# A minibinder at the sheet edges of a DUF3237 protein

The starting design was a 67-residue minibinder, with two helices and a C-terminal strand, set against a DUF3237 domain containing protein from leotiomyceta.

Target: MQVNCKAGLYDDAVPHGIRTAIPIVEGEFRGPRLNGRVINLGADWGLTDPRTNIFSADTRYQIQTYDGAWIYVRTSGASQPGGESHLRVVFETGDRRYYWLNSVVSVAVLNSVLDYEGGYWLQIDVWNLGKEWTETPWVNGTTA

Starting binder: LSRLLSEELIDKMIRFEEEKASKEAGRPLTEEERRRFREERRKLLSEILDEVNKNNPDPDVTIVLYV

Here is the predicted structure of the unmutated complex.
Amino acid sequence: MQVNCKAGLYDDAVPHGIRTAIPIVEGEFRGPRLNGRVINLGADWGLTDPRTNIFSADTRYQIQTYDGAWIYVRTSGASQPGGESHLRVVFETGDRRYYWLNSVVSVAVLNSVLDYEGGYWLQIDVWNLGKEWTETPWVNGTTA
Amino acid sequence: LSRLLSEELIDKMIRFEEEKASKEAGRPLTEEERRRFREERRKLLSEILDEVNKNNPDPDVTIVLYV
């Protein structure tokens, strides 16, 4: 995967406005419990409301932790005054090391950090609402 | 910076801006132009990231994407 490859945009007029397909090319994530890379497999299927010109993100993509866990990510949410976006974030994984992500409710703020050659570097800061499960409450009776 | 971007990724971002400047100039940048450009862009990027981080403290994870 090229670090400097151009992102493509595919606009389509639909009943609710302009649907824009924005490929997610690459990336990295870092945090106290989550560290890894973004996989070149996914897109934002955003929608621009022609009545307000407000853009709403609608993304689905895959990330992988440096220790090899696959995590599915879905986000949605709209641009705000001042240019940032506020997002709902959903994580999903079958990996037991990160299984606690499946019950987390998360929100995020997206900022454009740098733009070039028709693409953007974006920073998405994510906060989990409340405490996560420290220990996943596995149901033992279903296996006995 | 460990929370946001690796130094390697920051260098990639600056190199893309250098390529844009060289294309607009119609020639390769000189060594001094390249050094000065990287210095100026690194400072600007650092200021942008400092402001974003100031306004968005203590995330549980930060995801940086190219789209």
């Amino acid at each position: 995967m090229q670090v400097n490859c151009k992102a493509g945009l595919y606009d389509d007029a639909v009943p609710h406005g302009i649907r824009t397909a924005i490929p997610i090319v690459e990336g990295e994530f870092r945090g106290p419990r989550l560290n890894g890379r973004v996989i070149n497999l996914g897109a934002d299927w955003g929608l621009t409301d022609p009545r307000t010109n407000i853009f709403s993100a609608d993304t689905r993509y895959q990330i992988q932790t440096y220790d090899g866990a696959w995590i599915y990510v879905r986000t949605s949410g709209a641009s705000q005054p001042g240019g940032e976006s506020h997002l709902r974030v959903v994580f999903e994984t079958g990996d037991r090391r990160y299984y606690w992500l499946n019950s987390v409710v998360s929100v995020a703020v997206l900022n454009s950090v740098l733009d070039y050659e028709g693409g953007y570097w974006l920073q998405i800061d994510v906060w989990n609402l409340g405490k996560e499960w420290t220990e996943t409450p596995w149901v033992n009776g279903t296996t006995a | 910076l460990s929370r946001l971007l690796s130094e390697e990724l920051i260098d990639k971002m600056i190199r893309f801006e250098e390529e844009k400047a060289s294309k607009e100039a119609g020639r390769p940048l000189t060594e001094e132009e390249r050094r000065r450009f990287r210095e100026e862009r690194r400072k600007l990027l650092s200021e942008i990231l400092d402001e974003v981080n100031k306004n968005n403290p203590d995330p549980d994870v930060t995801i940086v994407l190219y789209v």

The binder strand, Asp60 to Val67, lay between two target strands, pairing through its backbone with Val25 to Arg30 on one side and Tyr120 to Val126 on the other. The helices rested on target residues including Val113, Leu114 and Trp121, and the loop before the strand crossed target Trp127.

All structures and binding outcomes here were computed, and none was measured experimentally. Each step mutated the running best, initially the starting binder.

## The strand and its flanking helices

Step 1 changed asparagine 56 to serine and valine 67 to glutamate. Asn56, in the loop, had touched target Val109, Asp125 and Trp127, while the terminal Val67 lay against target Ile22, Ile24, Tyr120 and Leu122. Once both mutations were made, predicted binding was far weaker. No reliable pose emerged. A charge probably suited this hydrophobic site poorly, although the serine may also have contributed.

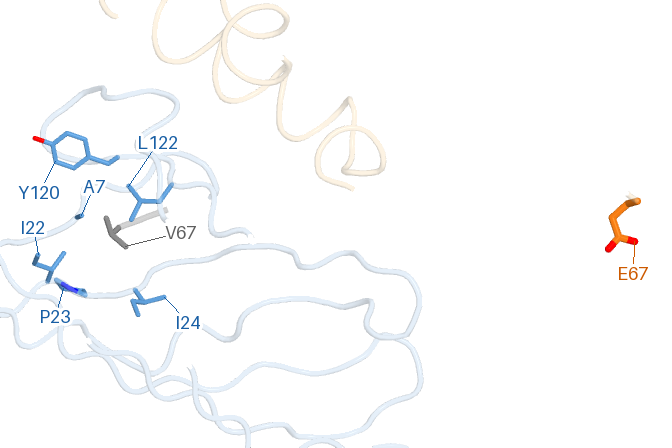
Valine 67 to glutamate, overlaid on the earlier pose, with the old side chain gray, the new one orange and target residues, including Ile22, Ile24 and Leu122, blue. Each close-up shows one of several predicted models, with close polar atoms joined by dashes; the description keeps to bonds found in a majority of the models.

Step 2 changed leucine 5 to proline in the N-terminal loop and valine 52 to glutamine in the second helix. Leu5 had grazed target Glu28, and Val52 had rested on target Asn111. The effect was to boost predicted binding, and this variant became the running best. Pro5 stayed peripheral, Gln52 hydrogen-bonded to the backbone of target Ser112, and binder Asn56 gained a hydrogen bond to target Asp125. Glutamine's longer, polar side chain plausibly helped, but neither mutation was tested alone.

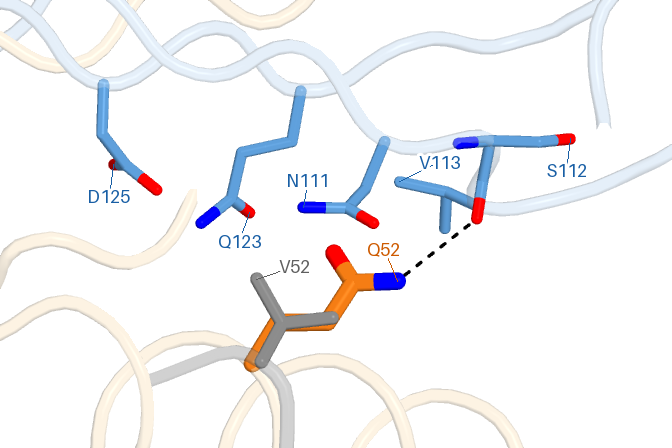
Valine 52 to glutamine, with target Asn111, Ser112 and Val113.

Step 3 changed asparagine 53 to tyrosine in the second helix and valine 64 to asparagine in the strand. Both had met target Gln123, Asn53 through a hydrogen bond and Val64 through packing. Versus the running best, the variant was predicted to be much the weaker binder. Tyr53 found no stable contact, whereas Asn64 hydrogen-bonded to target Gln123 and the Leu122 backbone. These bonds may not have repaid the loss of Asn53 and of a strand-favoring valine.

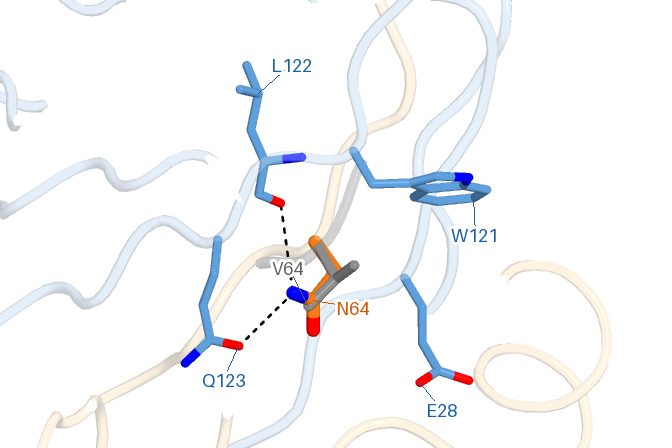
Valine 64 to asparagine, with target Glu28, Leu122 and Gln123.

Step 4 combined valine 64 to asparagine with leucine 65 to lysine. Val64 had touched target Gln123, and Leu65 had nestled among target Tyr61, Leu122 and Ile124. With both in place, the modelled binder held more loosely. Backbone pairing survived, and Lys65 kept the leucine's neighbors and added target Val38. Placing a charge in such nonpolar surroundings was a likely cost, though not separable from that of Asn64.

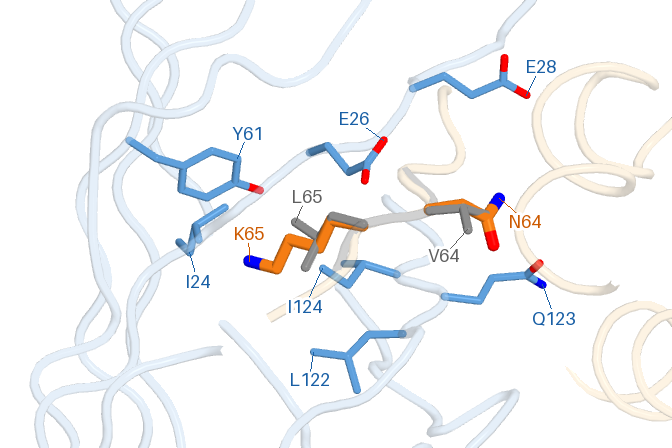
Leucine 65 to lysine and valine 64 to asparagine, with target Tyr61, Leu122, Gln123 and Ile124.

Step 5 changed glutamate 17 to arginine in the first helix, where Glu17 had leaned on target Leu114. What this did was reduce predicted binding. Arg17 reached target Tyr116 and the Asp115 backbone instead, while binder Lys12 left target Glu26 and binder Asn56 lost its hydrogen bond. The charge reversal may have unsettled the helix's placement.

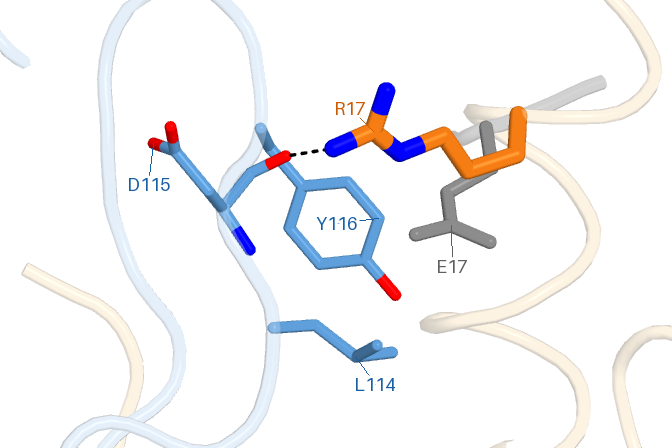
Glutamate 17 to arginine, with target Leu114, Asp115 and Tyr116.

Step 6 changed arginine 3 to proline and valine 61 to serine. Arg3, in the N-terminal loop, had formed a salt bridge with target Asp125, and Val61, early in the strand, had sat among target Phe29, Arg30, Leu34 and Val126. Against the running best, this was computed to be a far weaker binder. Pro3 made no lasting contact and Ser61 kept only backbone pairing, so lost charge pairing and lost hydrophobic packing could both have mattered.

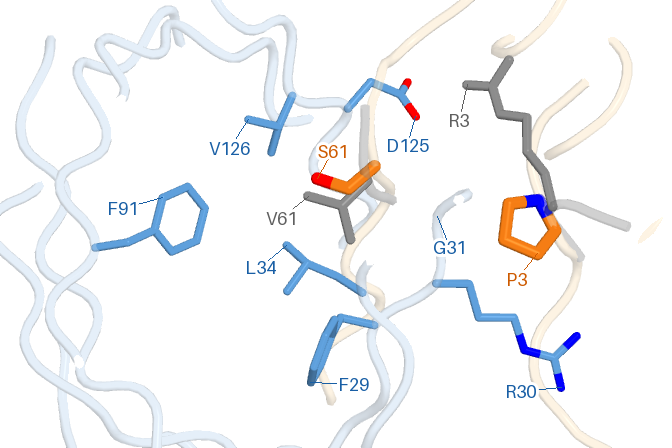
Valine 61 to serine and arginine 3 to proline, with target Phe29, Leu34, Asp125 and Val126.

Step 7 altered the same salt bridge and hydrophobic site, changing arginine 3 to lysine and valine 61 to phenylalanine. Once these were introduced, the binder was expected to bind far more loosely. Lys3 did not sustain the bridge despite its charge. Phe61 reached target Phe91 but left Phe29 and Arg30, suggesting that shape mattered as well as chemical class.

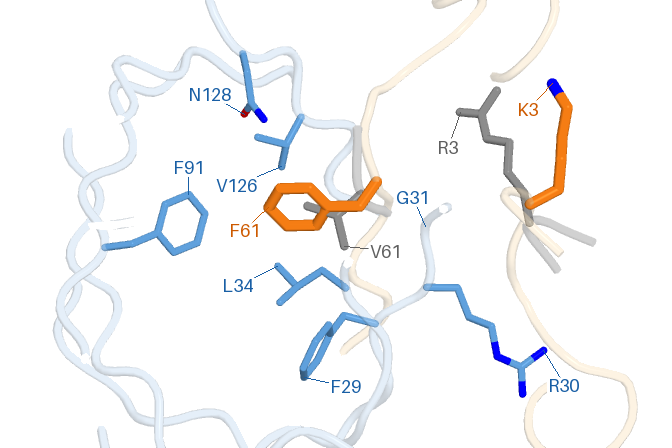
Valine 61 to phenylalanine and arginine 3 to lysine, with target Leu34, Phe91 and Val126.

Step 8 changed phenylalanine 16 to histidine in the first helix, where the ring had lain against target Tyr116 and Trp121. The mutation left predicted binding about as it was and was not carried forward. His16 touched both aromatics and hydrogen-bonded to them, perhaps offsetting its lower hydrophobicity.

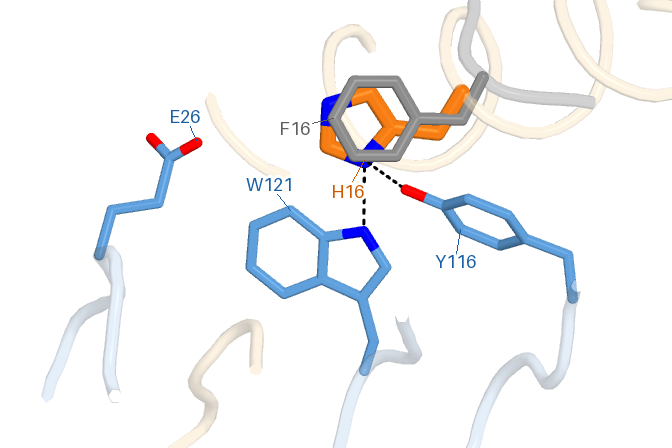
Phenylalanine 16 to histidine, with target Tyr116 and Trp121.

## The loops and neighboring positions

Step 9 changed arginine 3 to tyrosine, replacing the salt-bridge partner of target Asp125. Versus the running best, the variant was predicted to be the weaker binder. Tyr3 lay on target Arg30, Gly31 and Pro32, and several contacts elsewhere lapsed, including the hydrogen bond from binder Asn56. The new packing apparently could not replace the charge pair.

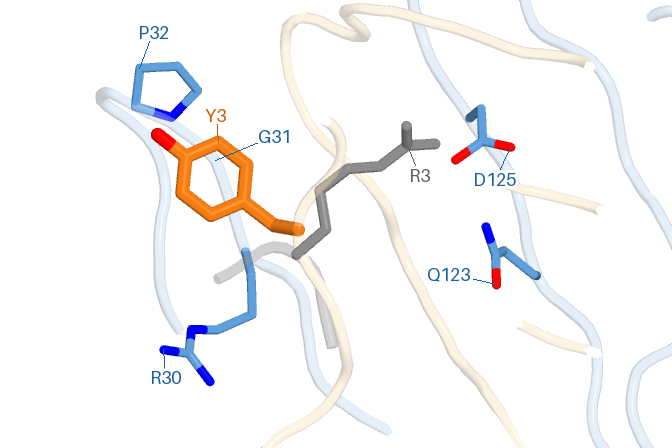
Arginine 3 to tyrosine, with target Arg30, Gly31, Pro32 and Asp125.

Step 10 changed arginine 3 to valine and asparagine 56 to histidine. Both had engaged target Asp125, and Asn56 had also touched target Val109 and Trp127. With these mutations, modelled binding was far looser. His56 preserved the asparagine's contacts and added a hydrogen bond to target Glu84, but Val3 had no persistent partner. The missing salt bridge was a plausible cause, though histidine's bulk could have added to it.

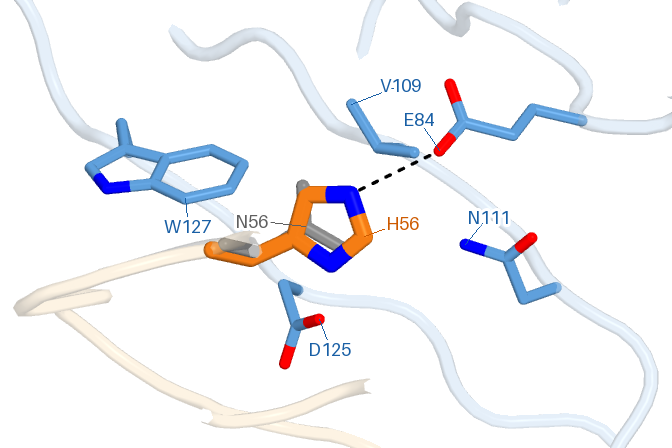
Asparagine 56 to histidine, with target Glu84, Val109, Asp125 and Trp127.

Step 11 changed asparagine 56 to leucine alone, removing the amide bonded to target Asp125. Its effect was to reduce predicted binding. Leu56 touched only target Trp127, and binder Gln52 and Asn53 lost their hydrogen bonds to the target. The small amide probably helped to seat the end of the second helix.

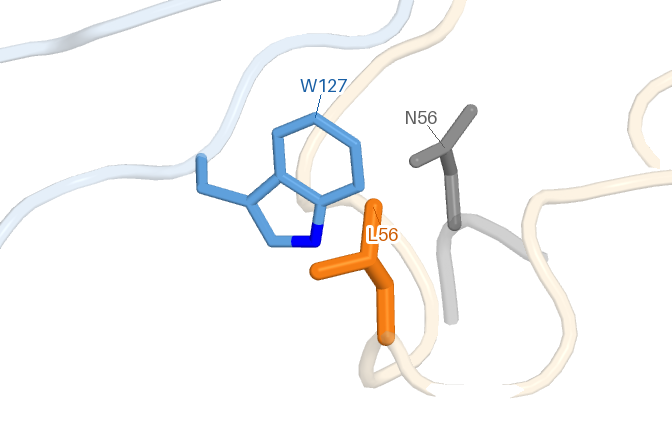
Asparagine 56 to leucine beside target Trp127, with the old binder overlaid on the new pose.

Step 12 changed asparagine 56 to aspartate and valine 67 to isoleucine. Asn56 had bonded to target Asp125, and Val67 had occupied the site lined by target Ile22, Ile24, Tyr120 and Leu122. Compared with the running best, this was a far weaker binder in the prediction. It could not be placed reliably, so contacts offered no explanation. Repulsion from target Asp125 and crowding by the larger isoleucine were both possible.

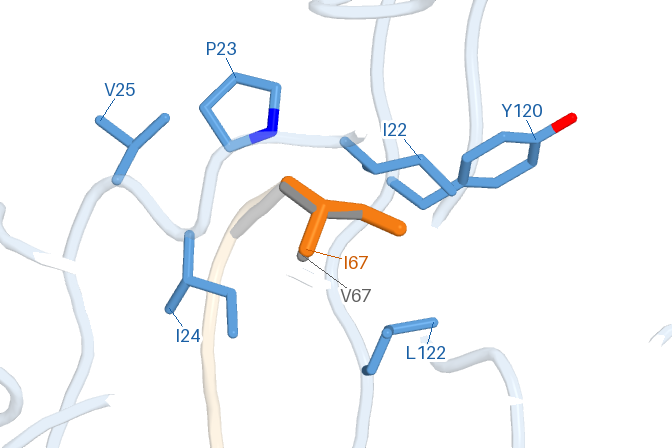
Valine 67 to isoleucine, with target Ile22, Ile24, Tyr120 and Leu122.

Step 13 changed leucine 4 to isoleucine and serine 6 to phenylalanine in the N-terminal loop. Leu4 had brushed target Arg30, and Ser6 had hydrogen-bonded to target Glu28 through backbone and side chain. Once both were replaced, predicted binding fell sharply. Ile4 rested on target Arg30, and Phe6 on target Glu28, Phe29 and Arg30. This packing may have been a poor exchange for the serine's bonds.

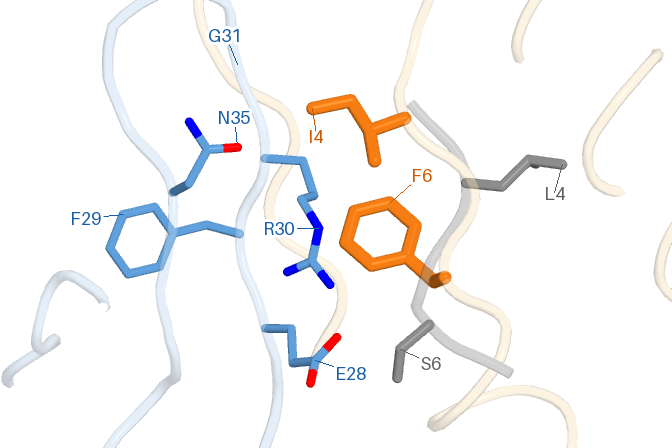
Serine 6 to phenylalanine and leucine 4 to isoleucine, with target Glu28, Phe29 and Arg30.

## Around target Trp121 and along the strand

Step 14 changed leucine 9 to valine in the first helix and isoleucine 63 to asparagine in mid-strand. Leu9 had touched target Glu28 and Trp121, while Ile63 lay against target Phe29 and paired with Ile124. Together the mutations greatly reduced predicted binding. No dependable pose was obtained, leaving the loss of nonpolar surface at either position as a tentative explanation.

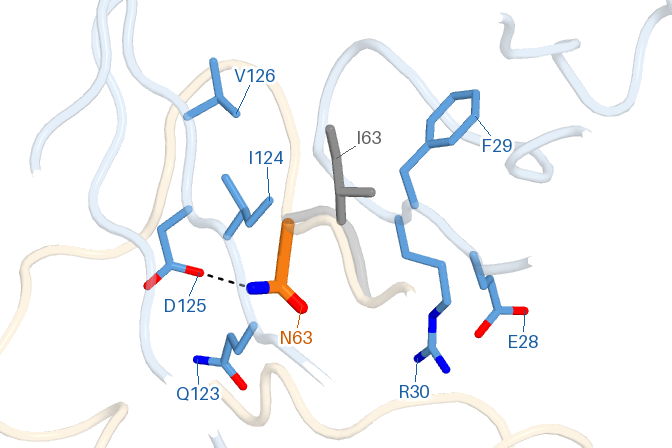
Isoleucine 63 to asparagine, with target Phe29, Ile124 and Val126.

Step 15 changed phenylalanine 16 to methionine and tyrosine 66 to phenylalanine. Phe16 had contacted target Tyr116 and Trp121, and Tyr66, late in the strand, had contacted target Val25, Gly119, Tyr120 and Trp121. Versus the running best, the variant was predicted to be the stronger binder, and it took over that role. Both positions kept their partners, and Phe66 also touched target Tyr116. A closer fit around these aromatics was conceivable, but the contacts changed little and neither mutation could be credited alone.

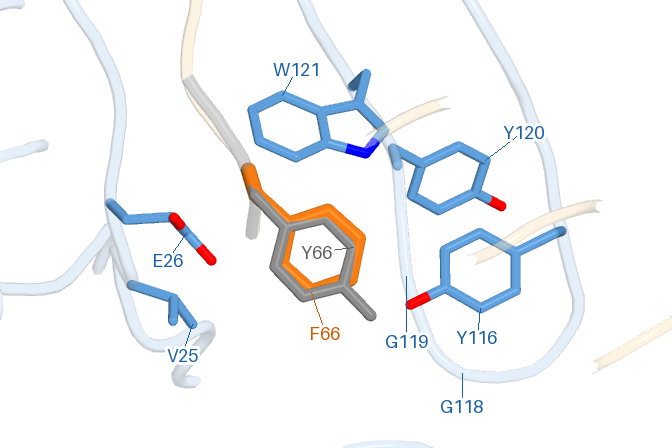
Tyrosine 66 to phenylalanine, with target Val25, Tyr116 and Trp121.

Step 16 changed phenylalanine 66 to arginine, replacing the ring set among target Val25, Tyr116 and Trp121. With arginine in place, the binder was predicted to bind more tightly and became the running best. Arg66 kept those neighbors and its backbone pairing, formed a salt bridge with target Glu26 and hydrogen-bonded to target Tyr116. Its aliphatic stem probably supplied enough packing while its charged tip engaged polar groups that phenylalanine could not.

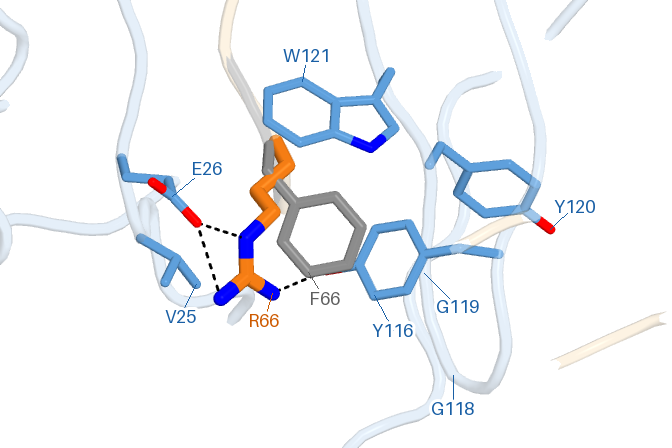
Phenylalanine 66 to arginine, with target Val25, Glu26, Tyr116 and Trp121.

Step 17 changed proline 5 to serine and valine 64 to tyrosine. Pro5 had skimmed target Glu28 and Arg30, and Val64 had pressed against target Gln123. What the pair did was cut predicted binding severely. Tyr64 kept the valine's contacts, but Ser5 had no steady partner, binder Ser6 lost its bonds to target Glu28, and binder Lys12 lost its packing against target Glu26. Either added flexibility or the bulky tyrosine may have displaced the N-terminal loop.

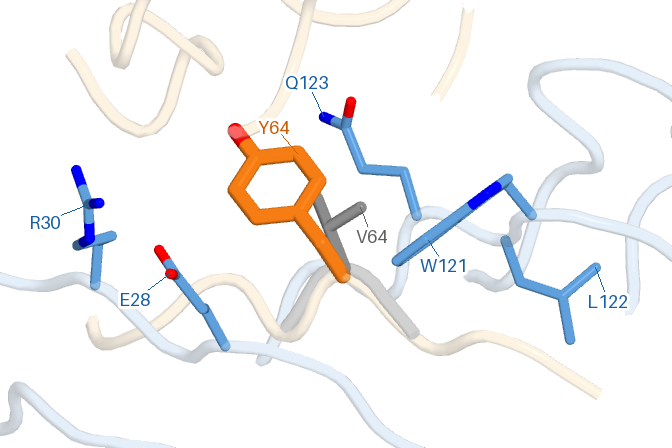
Valine 64 to tyrosine, with target Glu28, Arg30 and Gln123.

Step 18 changed proline 59 to tryptophan just before the strand, where Pro59 had rested on target Asp125 and Trp127. Relative to the running best, the variant was computed to be much the weaker binder. Trp59 kept both partners, but binder Gln52 and Asn53 lost their hydrogen bonds and the helices made new contacts elsewhere. Proline's rigidity had probably helped to position the loop and second helix.

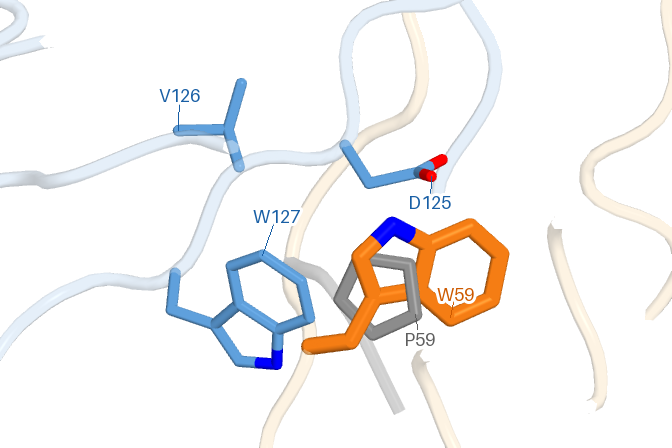
Proline 59 to tryptophan, with target Asp125, Val126 and Trp127.

## The whole interface

The best design overall came from step 16 and was predicted to bind far better than the start, with a confidently modelled interface. Its net mutations were leucine 5 to proline, phenylalanine 16 to methionine, valine 52 to glutamine and tyrosine 66 to arginine.

Final binder: LSRLPSEELIDKMIRMEEEKASKEAGRPLTEEERRRFREERRKLLSEILDEQNKNNPDPDVTIVLRV

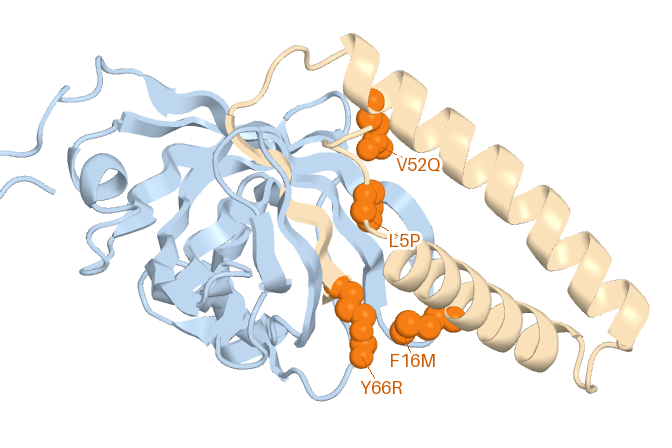
The final complex, with the target pale blue, the binder pale orange and side chains that differ from the start as orange spheres.

The predictions favored a binder strand paired with the target along both edges, with aliphatic Val61, Ile63, Leu65 and Val67 facing hydrophobic target residues and a compact Val64 on the other face. These preferences rested on paired mutations. At binder position 66 they favored arginine, which both packed and reached target Glu26. On the helices, the favored design covered target Val113, Leu114, Tyr116 and Trp121 with largely nonpolar side chains, accepted several residues at position 16, retained Glu17, and offered hydrogen-bonding amides at 52 and 53. In the loops it used Arg3 and Asn56 against target Asp125, Ser6 against target Glu28, and proline at 59.

The predictions argued against polar or charged residues on the strand's hydrophobic face, large aromatics at binder positions 6, 59, 61 and 64, and trading the loops' salt bridge or hydrogen bonds for nonpolar contact.